# Mutating a minibinder against an archaeal DUF2226 domain-containing protein

Target sequence: MTNNDAKKKLEQLTEKTIEEGGILSILYFDVIGKEKEKIEQLLVDLVAKLNGENGVVYSVGDIQRAIPLDTGEFSAAAKVTILTKDFHTLSRICDNYGPIGLEILKPSEIRIKTPEAQAILLDHVAMISNLLREIVERTMTPEERKKLAKILEAKAERGKELMLKGSIESTKEGNQEKEEKEKKE

Starting binder sequence: MEIEFDESGLPGASPEQREELKALAAALIEVYMEENGIEDDPDTIVLLKFTKDEDGNIKPAIILRPR

Here is the predicted structure of the unmutated complex.
């Protein structure tokens, strides 16, 4: 296989992927720490893990040598060129890996079908809910956490009941109340 | 530019798969360097690691790092 043949195969893979809804982008990462070799290795491990994510077609991580900061710590950066199979994959990678910058190279316009757009939004809702729960668990007493959890569960059940109109499903307290009403009726 | 080859995470690649993955990796590295105006640098190490997706496809992870 000639060098031109390998490059043509790569171009065809990239073009086909983008035609099918894939996204070619650049993600920027930084890490701050006390030991420059350790933060450089953390970026190596991050890029390797990122490449293994489902929906990643290929990636190239370019890791810069750590530089000293005024605080006495070091900063290292990585520039990751990545081709993902769709926008949802790119969104999930950004959510899970927390890049400090993003550049979308191709395509110039992104079309997202409704089911994909809904999946992305629901992922973000879930991520925010999970983050809030973790913050609460770290900062609240067990009693305060139990109270908040019950309030959130009640809101979720209320929202589900409103969407499904006519559903009999309810909380434990609602089930008890409903049984009483049925007896009287 | 020095290339390090790490298959520790994916022991099942055949010799033919390894040659195909190396060819794809070389193309990716060359295209990346051309597009970014990067010249061959003896102080840069290219680390090739292999990962496997849920469908069993083996993909090279290409990492350029300082020596």
């Amino acid at each position: 296989m000639t060098n031109n043949d390998a490059k043509k195969k790569l171009e065809q893979l990239t073009e086909k992927t983008i035609e099918e809804g894939g996204i070619l982008s650049i993600l920027y990462f930084d890490v701050i720490g006390k030991e420059k070799e350790k933060i450089e290795q953390l970026l190596v491990d991050l890029v390797a893990k990122l490449n293994g994510e489902n929906g990643v077609v290929y990636s190239v991580g370019d890791i810069q040598r750590a530089i000293p900061l005024d605080t006495g710590e070091f900063s290292a950066a990585a520039k990751v060129t990545i081709l993902t199979k769709d926008f949802h994959t790119l969104s999930r990678i950004c959510d899970n890996y927390g890049p400090i910058g993003l550049e979308i190279l191709k395509p110039s316009e992104i079309r997202i079908k409704t089911p994909e757009a809904q999946a992305i939004l629901l992922d973000h809702v879930a991520m925010i809910s999970n983050l809030l729960r973790e913050i609460v668990e770290r900062t609240m007493t067990p009693e305060e956490r139990k109270k908040l959890a019950k309030i959130l569960e009640a809101k979720a059940e209320r929202g589900k009941e409103l969407m499904l109109k006519g559903s009999i499903e309810s909380t434990k307290e609602g089930n008890q109340e409903k049984e009483e009403k049925e007896k009287k009726e | 530019m020095e290339i390090e080859f790490d298959e520790s995470g994916l022991p099942g690649a055949s010799p033919e798969q390894r040659e195909e993955l190396k060819a794809l990796a070389a193309a990716l590295i060359e295209v990346y360097m051309e597009e970014n105006g990067i010249e061959d640098d003896p102080d840069t190490i290219v680390l090739l690691k292999f990962t496997k997706d849920e469908d069993g496809n083996i993909k090279p992870a290409i990492i350029l790092r300082p020596r």

All structures and binding effects described here are predicted by computation, and none is measured.

## Design 1

With p.Ala27Thr in the binder's first helix, the modelled interface deteriorates. Ala27 rests against target Ala6 and Lys7. Threonine keeps these contacts and reaches target Leu10, but binder Leu28 loses target Val60. A β-branched residue may sit poorly in this closely packed helix. The starting sequence remains the baseline.

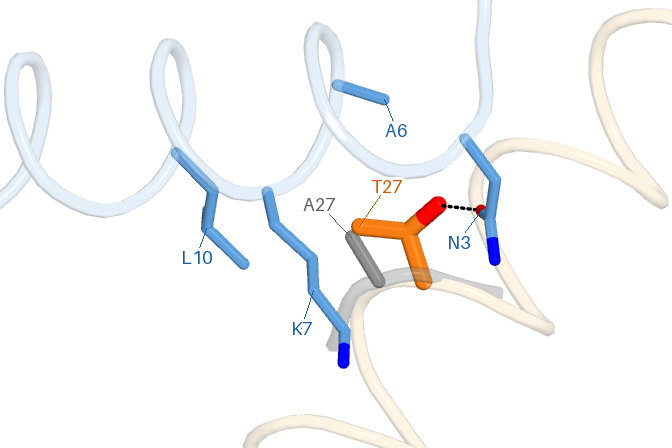
p.Ala27Thr near target Asn3, Ala6, Lys7 and Leu10, with the old side chain gray, the new one orange and target residues blue. Throughout, dashed lines are the polar contacts of just the one model drawn; the description keeps to bonds found in a majority of the models.

## Design 2

The combination of p.Gly9Leu, p.Ile62Ala, p.Ile63Trp and p.Leu64Val is disfavored by the calculation. Binder position 9 stays clear of the target, while the others lie in the third strand, which pairs with a target strand. Ala62 adds a backbone hydrogen bond to target Ser59 but loses Val60. Trp63 trades target Val47 and Ile63 for Gly61, and Val64 no longer touches target Asp62. Poorer side-chain packing may be responsible, though no mutation can be singled out. All are discarded.

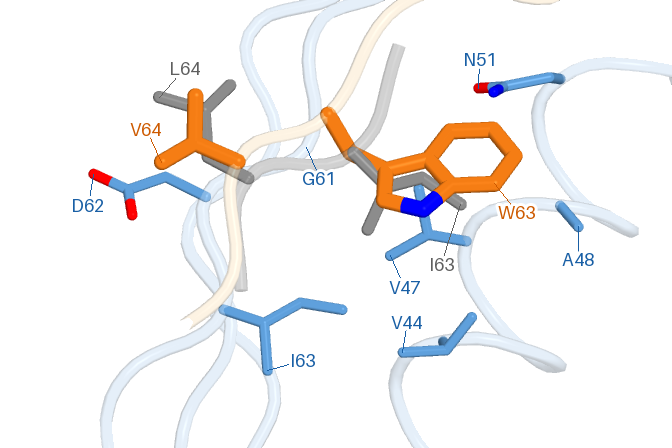
p.Ile63Trp and p.Leu64Val near target Val44, Val47, Ala48, Asn51, Gly61, Asp62 and Ile63.

## Design 3

The modelled interface improves with p.Ile62Val. Like isoleucine, valine touches target Val60 and bonds through its backbone to Gly61, and it adds a backbone hydrogen bond to target Ser59. Binder Thr51 also gains bonds to the backbone of target Asn51 and Gly52. The shorter side chain may let the strands settle together while keeping the packing that alanine lost. This becomes the baseline.

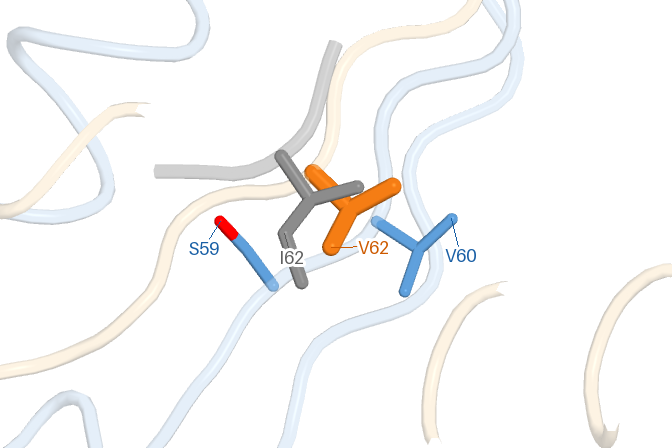
p.Ile62Val beside target Ser59 and Val60.

## Design 4

p.Pro60Arg is strongly disfavored by the calculation. The backbone at this third-strand position still bonds to target Asn51, but arginine adds no contact. Binder Thr51 loses part of its hold on Asn51, and binder Val31 loses target Lys7. Proline's rigid ring may fix a backbone shape on which other contacts depend, and it stays.

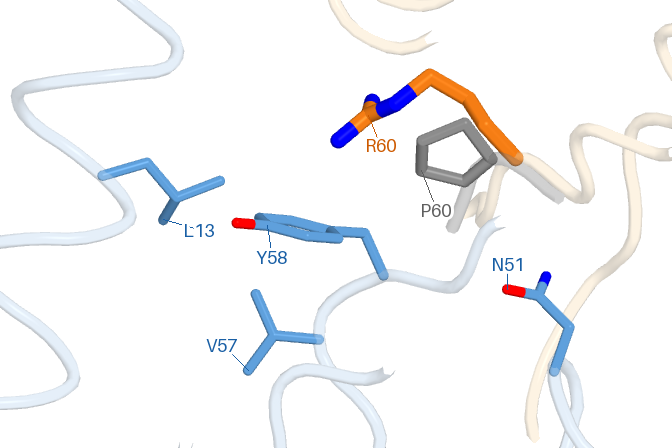
p.Pro60Arg near target Leu13, Asn51, Val57 and Tyr58.

## Design 5

Under p.Lys59His, the modelled interface deteriorates. Binder Lys59 donates hydrogen bonds to the backbone of target Asn51, Glu53 and Val56, where a helix runs into a loop. Of these partners, histidine keeps only Val56. A long, flexible chain ending in a positive charge probably suits this cluster of carbonyls better than a short ring does. Lysine is retained.

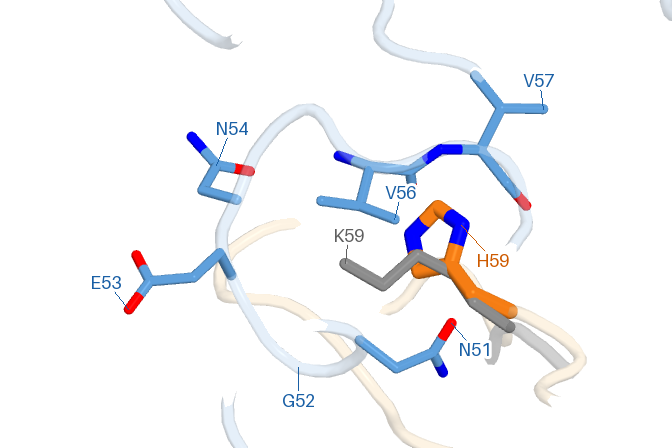
p.Lys59His beside target Asn51, Gly52, Glu53, Asn54, Val56 and Val57.

## Design 6

The calculation disfavors p.Ile63Val. Binder Ile63 fills a hydrophobic patch formed by target Val44, Val47 and Ile63. Valine, one carbon smaller, no longer reaches Val44, and binder Thr51 and Asp53 also lose contacts. The patch appears to need isoleucine's length, so the baseline stands.

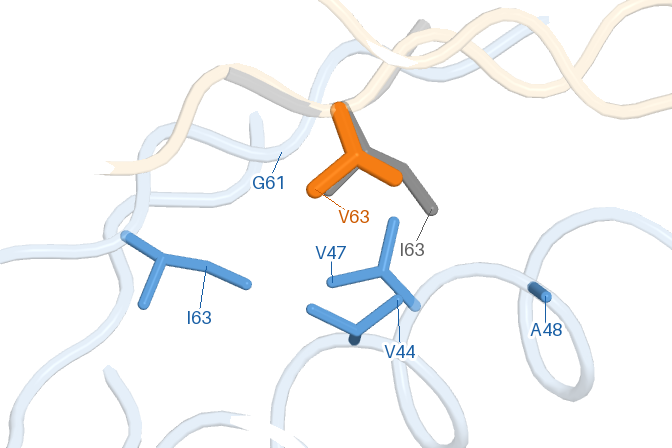
p.Ile63Val among target Val44, Val47, Ala48, Gly61 and Ile63.

## Design 7

With p.Glu20Asp, p.Asn36Gln, p.Lys49Arg and p.Val62Tyr together, the modelled interface deteriorates sharply. In the binder's first helix, Asp20 loses glutamate's salt bridge to target Lys9, while Gln36 keeps the hydrogen bond to target Lys79. Arg49, in the second strand, exchanges target Ala48 for Val44 and a salt bridge to Asp45. Tyr62 gives up the backbone bond to target Ser59. Its bulk may disturb the strand pairing, but that effect is not isolated. None is kept.

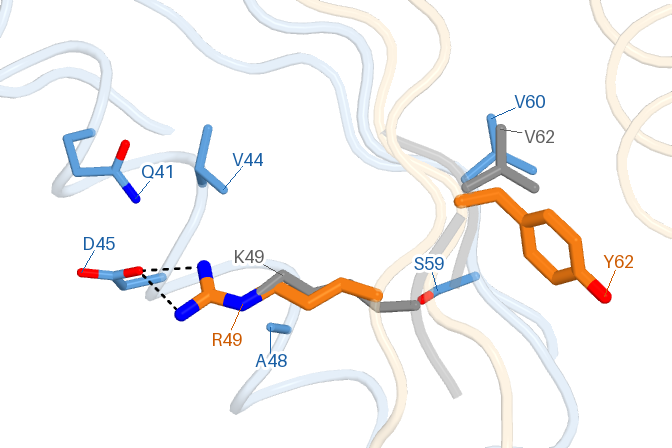
p.Val62Tyr and p.Lys49Arg near target Gln41, Val44, Asp45, Ala48, Ser59 and Val60.

## Design 8

The set p.Ala27Pro, p.Leu47Phe, p.Glu54Arg and p.Asp55Asn is disfavored. Binder Pro27 loses target Lys7, as does the salt bridge from binder Glu30. Phe47 gains packing against target Val44. In the binder's loop, Arg54 touches target Asn54 without glutamate's hydrogen bonds, and Asn55 has no steady contact. Proline lacks the amide hydrogen a helix needs, making it a plausible but unproven cause. The baseline is unchanged.

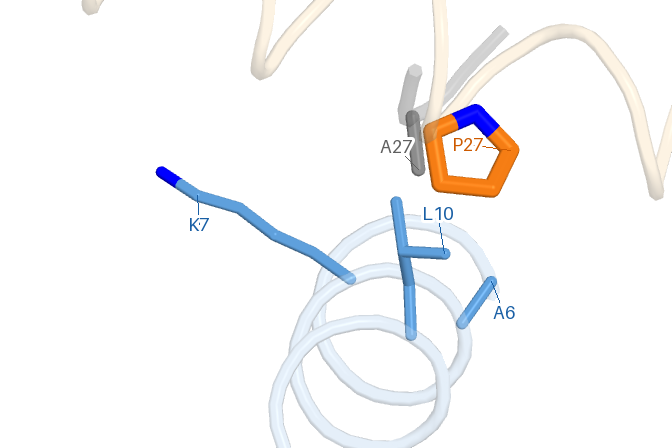
p.Ala27Pro facing target Ala6, Lys7 and Leu10.

## Design 9

p.Ile29Leu is favored by the calculation. Neither residue makes steady contact with the target from this site in the first helix. Elsewhere, binder Arg65 gains a hydrogen bond to target Gln41, while some contacts with target Asn51 and Asn54 lapse. These shifts do not clearly explain the gain; leucine's greater helix preference may contribute. Leu29 joins the baseline.

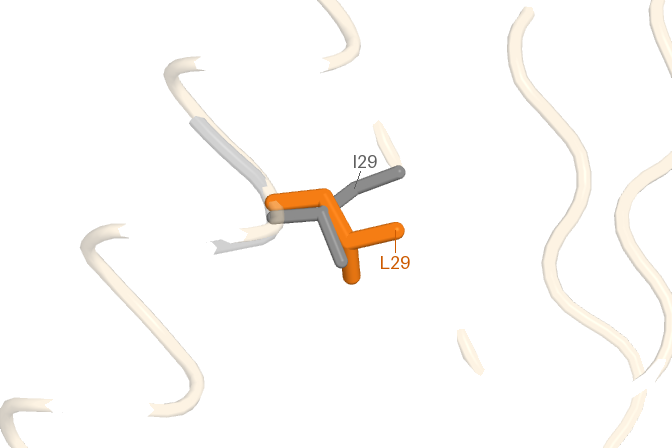
p.Ile29Leu, with no target residue close enough to be drawn.

## Design 10

With p.Leu64Ile, the modelled interface is essentially unchanged. The binder's backbone bonds to target Gly61 and Ile63 persist, although the side chain stops touching Asp62. The position seems to contribute mainly through strand pairing, which either residue supports. Leu64 stays.

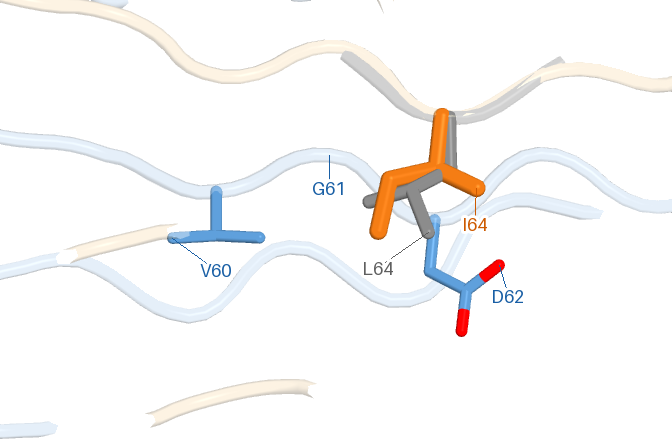
p.Leu64Ile beside target Val60, Gly61 and Asp62.

## Design 11

The calculation is indifferent to p.Asp43Glu. This binder loop residue only grazes target Arg65, and lengthening the acidic side chain produces no salt bridge. The mutation is not carried forward.

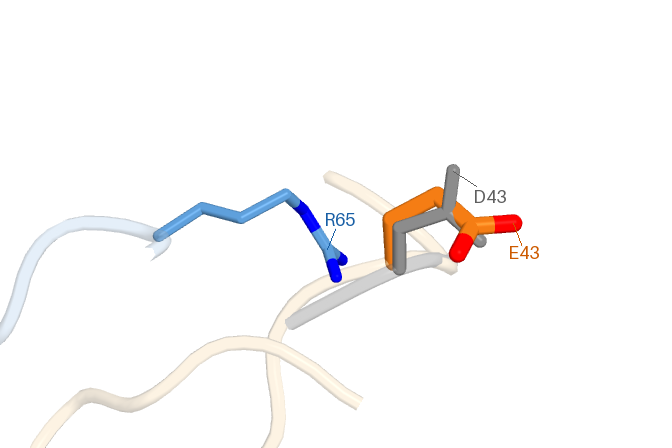
p.Asp43Glu near target Arg65.

## Design 12

With p.Ala61Val, the modelled interface improves. Both residues lie against target Asn51. Nearby, binder Thr51 regains packing with Asn51, and binder Asp53 and Glu54 regain contacts with target Asn54, although binder Lys59 loses Gly52. Valine offers more nonpolar surface and favors a strand conformation, which may steady this region. This is the new baseline.

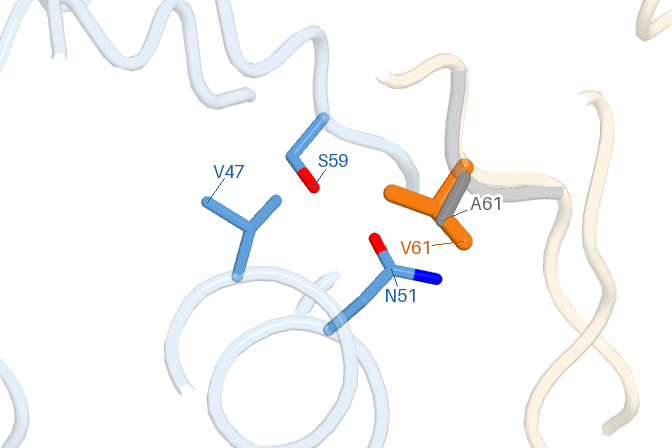
p.Ala61Val near target Val47, Asn51 and Ser59.

## Design 13

Combining p.Tyr32Lys, p.Val61Phe, p.Pro66Thr and p.Arg67Leu makes the modelled interface deteriorate markedly. Binder Tyr32 lies across target Val60 and Asp62 and hydrogen-bonds to the latter. Lysine keeps Val60 but bonds to Thr81 instead, and binder Asn36 loses target Lys79. Phe61 touches more of the target, adding Val47, Ala48 and Ser59. Thr66 replaces proline's packing along target residues 63–65 with a backbone bond to Ile63, while position 67 remains marginal. The loss of either ring or crowding by phenylalanine could be responsible. The set is dropped.

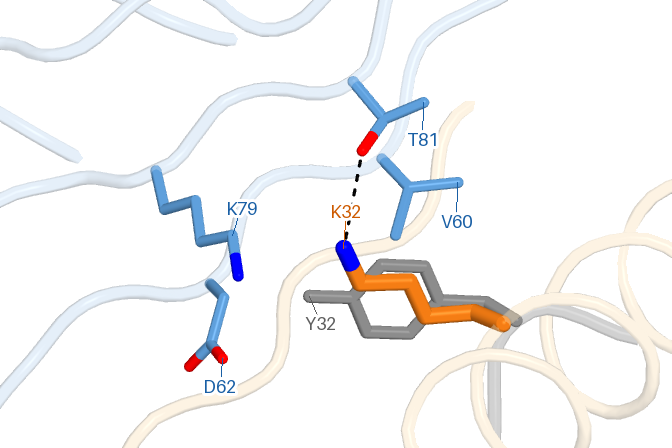
p.Tyr32Lys near target Val60, Asp62, Lys79 and Thr81.

## Design 14

p.Glu54Asp leaves the modelled interface about level. The binder's loop keeps its backbone hydrogen bond to target Asn54, and the shorter residue also rests against it. That extra contact brings no clear predicted benefit, so the baseline keeps Glu54.

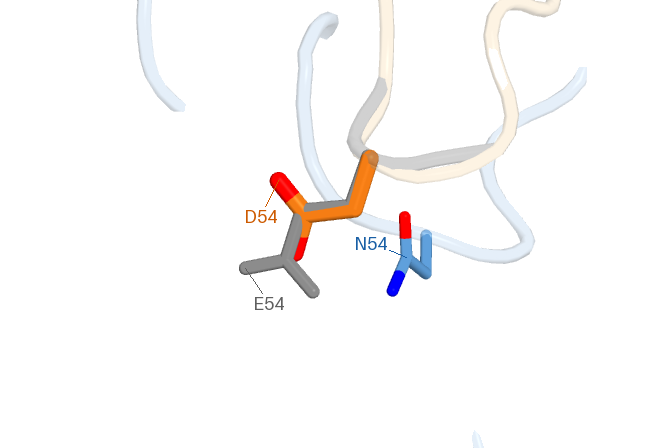
p.Glu54Asp beside target Asn54.

## Design 15

The calculation strongly disfavors p.Glu30Asn, p.Asp53Gln, p.Val61Thr and p.Arg65Phe in combination. Neutral binder Asn30 loses glutamate's salt bridge to target Lys7 and its hydrogen bond to Asn3. Gln53 slips off target Asn54, while Thr61 still touches Asn51. Phe65 lies against target Val44 and Ile63 but cannot replace arginine's bond to Gln41. Losing polar contacts at separate sites may account for the decline, though their shares are unknown. The baseline holds.

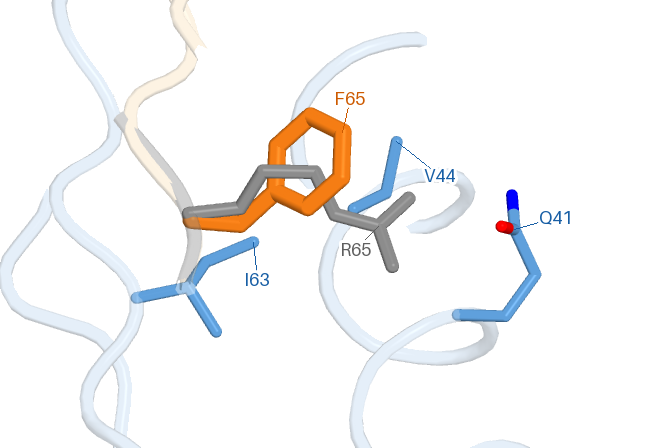
p.Arg65Phe near target Gln41, Val44 and Ile63.

## Design 16

Under p.Lys49Ala, the modelled interface neither gains nor loses appreciably. Binder Lys49 only brushes target Ala48 in this baseline, and alanine has no steady contact, so the long side chain appears dispensable. Lys49 remains.

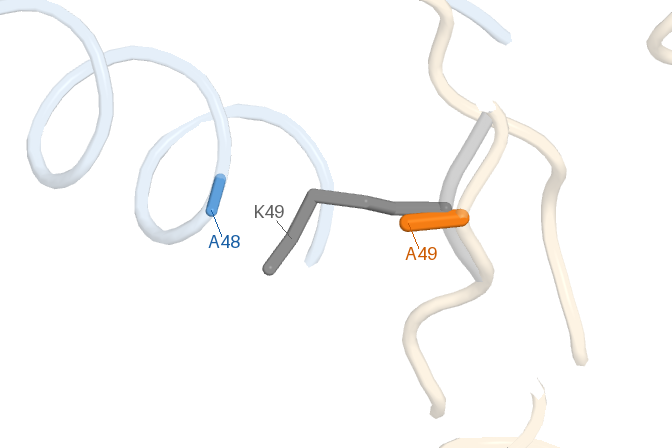
p.Lys49Ala near target Ala48.

## Design 17

The modelled interface deteriorates with p.Asp53Val. At the end of the binder's second strand, aspartate touches target Asn54, whereas valine touches Gly52. Binder Thr51 loses its packing against target Asn51 and its bonds to the backbone of Asn51 and Gly52. A branched hydrophobic residue may displace this polar turn, and Asp53 is kept.

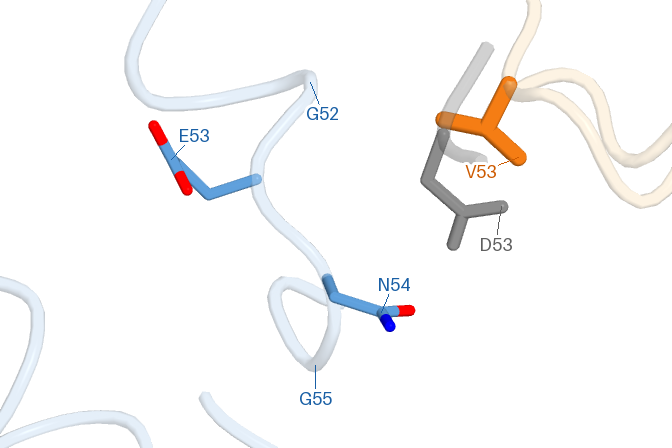
p.Asp53Val beside target Gly52, Glu53, Asn54 and Gly55.

## Design 18

Together, p.Phe5Trp, p.Gly9Ala, p.Gly12Asp and p.Glu54Asp are favored by the calculation. Binder positions 5, 9 and 12 have no steady target contact before or after. Asp54 touches target Asn54 as in design 14, where it made little difference alone. Binder Lys49 gains target Ala48, and binder Glu20 loses target Met1. The contacts offer little explanation; replacing loop glycines or enlarging the first strand's aromatic residue may firm up the binder's own fold. All four are carried forward.

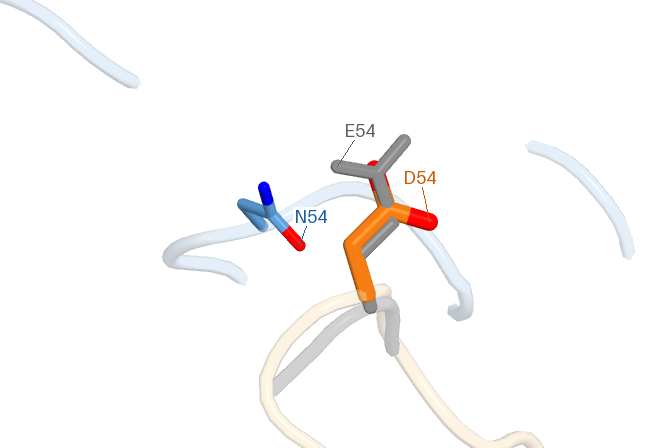
p.Glu54Asp next to target Asn54.

## The resulting binder

Design 18 is the best overall. It is strongly favored over the starting sequence, and its interface is predicted with confidence. It carries p.Phe5Trp, p.Gly9Ala, p.Gly12Asp, p.Ile29Leu, p.Glu54Asp, p.Ala61Val and p.Ile62Val.

Final binder sequence: MEIEWDESALPDASPEQREELKALAAALLEVYMEENGIEDDPDTIVLLKFTKDDDGNIKPVVILRPR

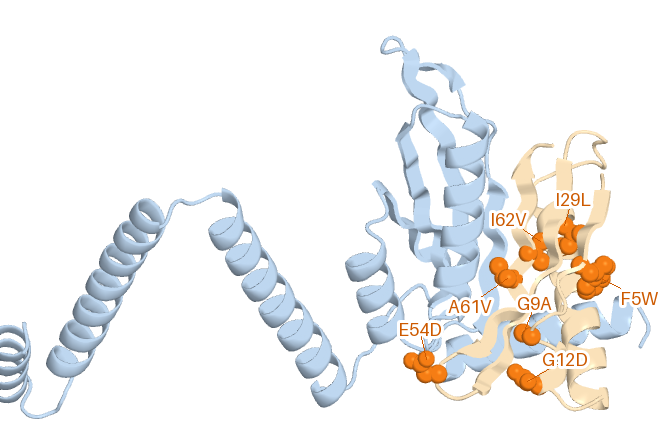
The final complex, with the target pale blue, the binder pale orange and side chains that differ from the start as orange spheres.

## What the predictions favor for this target

The predictions favor a binder strand paired with target Ser59, Gly61 and Ile63. Valine suits binder positions 61 and 62, while position 63 needs isoleucine's reach into target Val44, Val47 and Ile63. Position 64 accepts leucine or isoleucine. Large aromatics at 61–63 appear only in disfavored combinations.

Around target residues 51–56, the calculation prefers binder Lys59 for bonding to backbone carbonyls, rigid Pro60 beside it and Asp53 near the turn. Binder Thr51, never mutated, supplies further hydrogen bonds. His59, Arg60 and Val53 are each disfavored.

On the binder's first helix, small Ala27 is preferred to threonine, and Leu24, Leu28 and Val31 cover target Leu10. Acidic Glu30 and Glu34 pair with target Lys7, and Tyr32 and Asn36 bond to target Asp62 and Lys79. These contacts seem worth preserving, although none is tested by a lone mutation at its position.

Binder positions 43, 49 and 54 tolerate the single mutations tried. Leu29 and the group containing Trp5, Ala9 and Asp12 suggest that residues away from the target can also improve predicted binding, whereas an added contact does not by itself make a design more favored.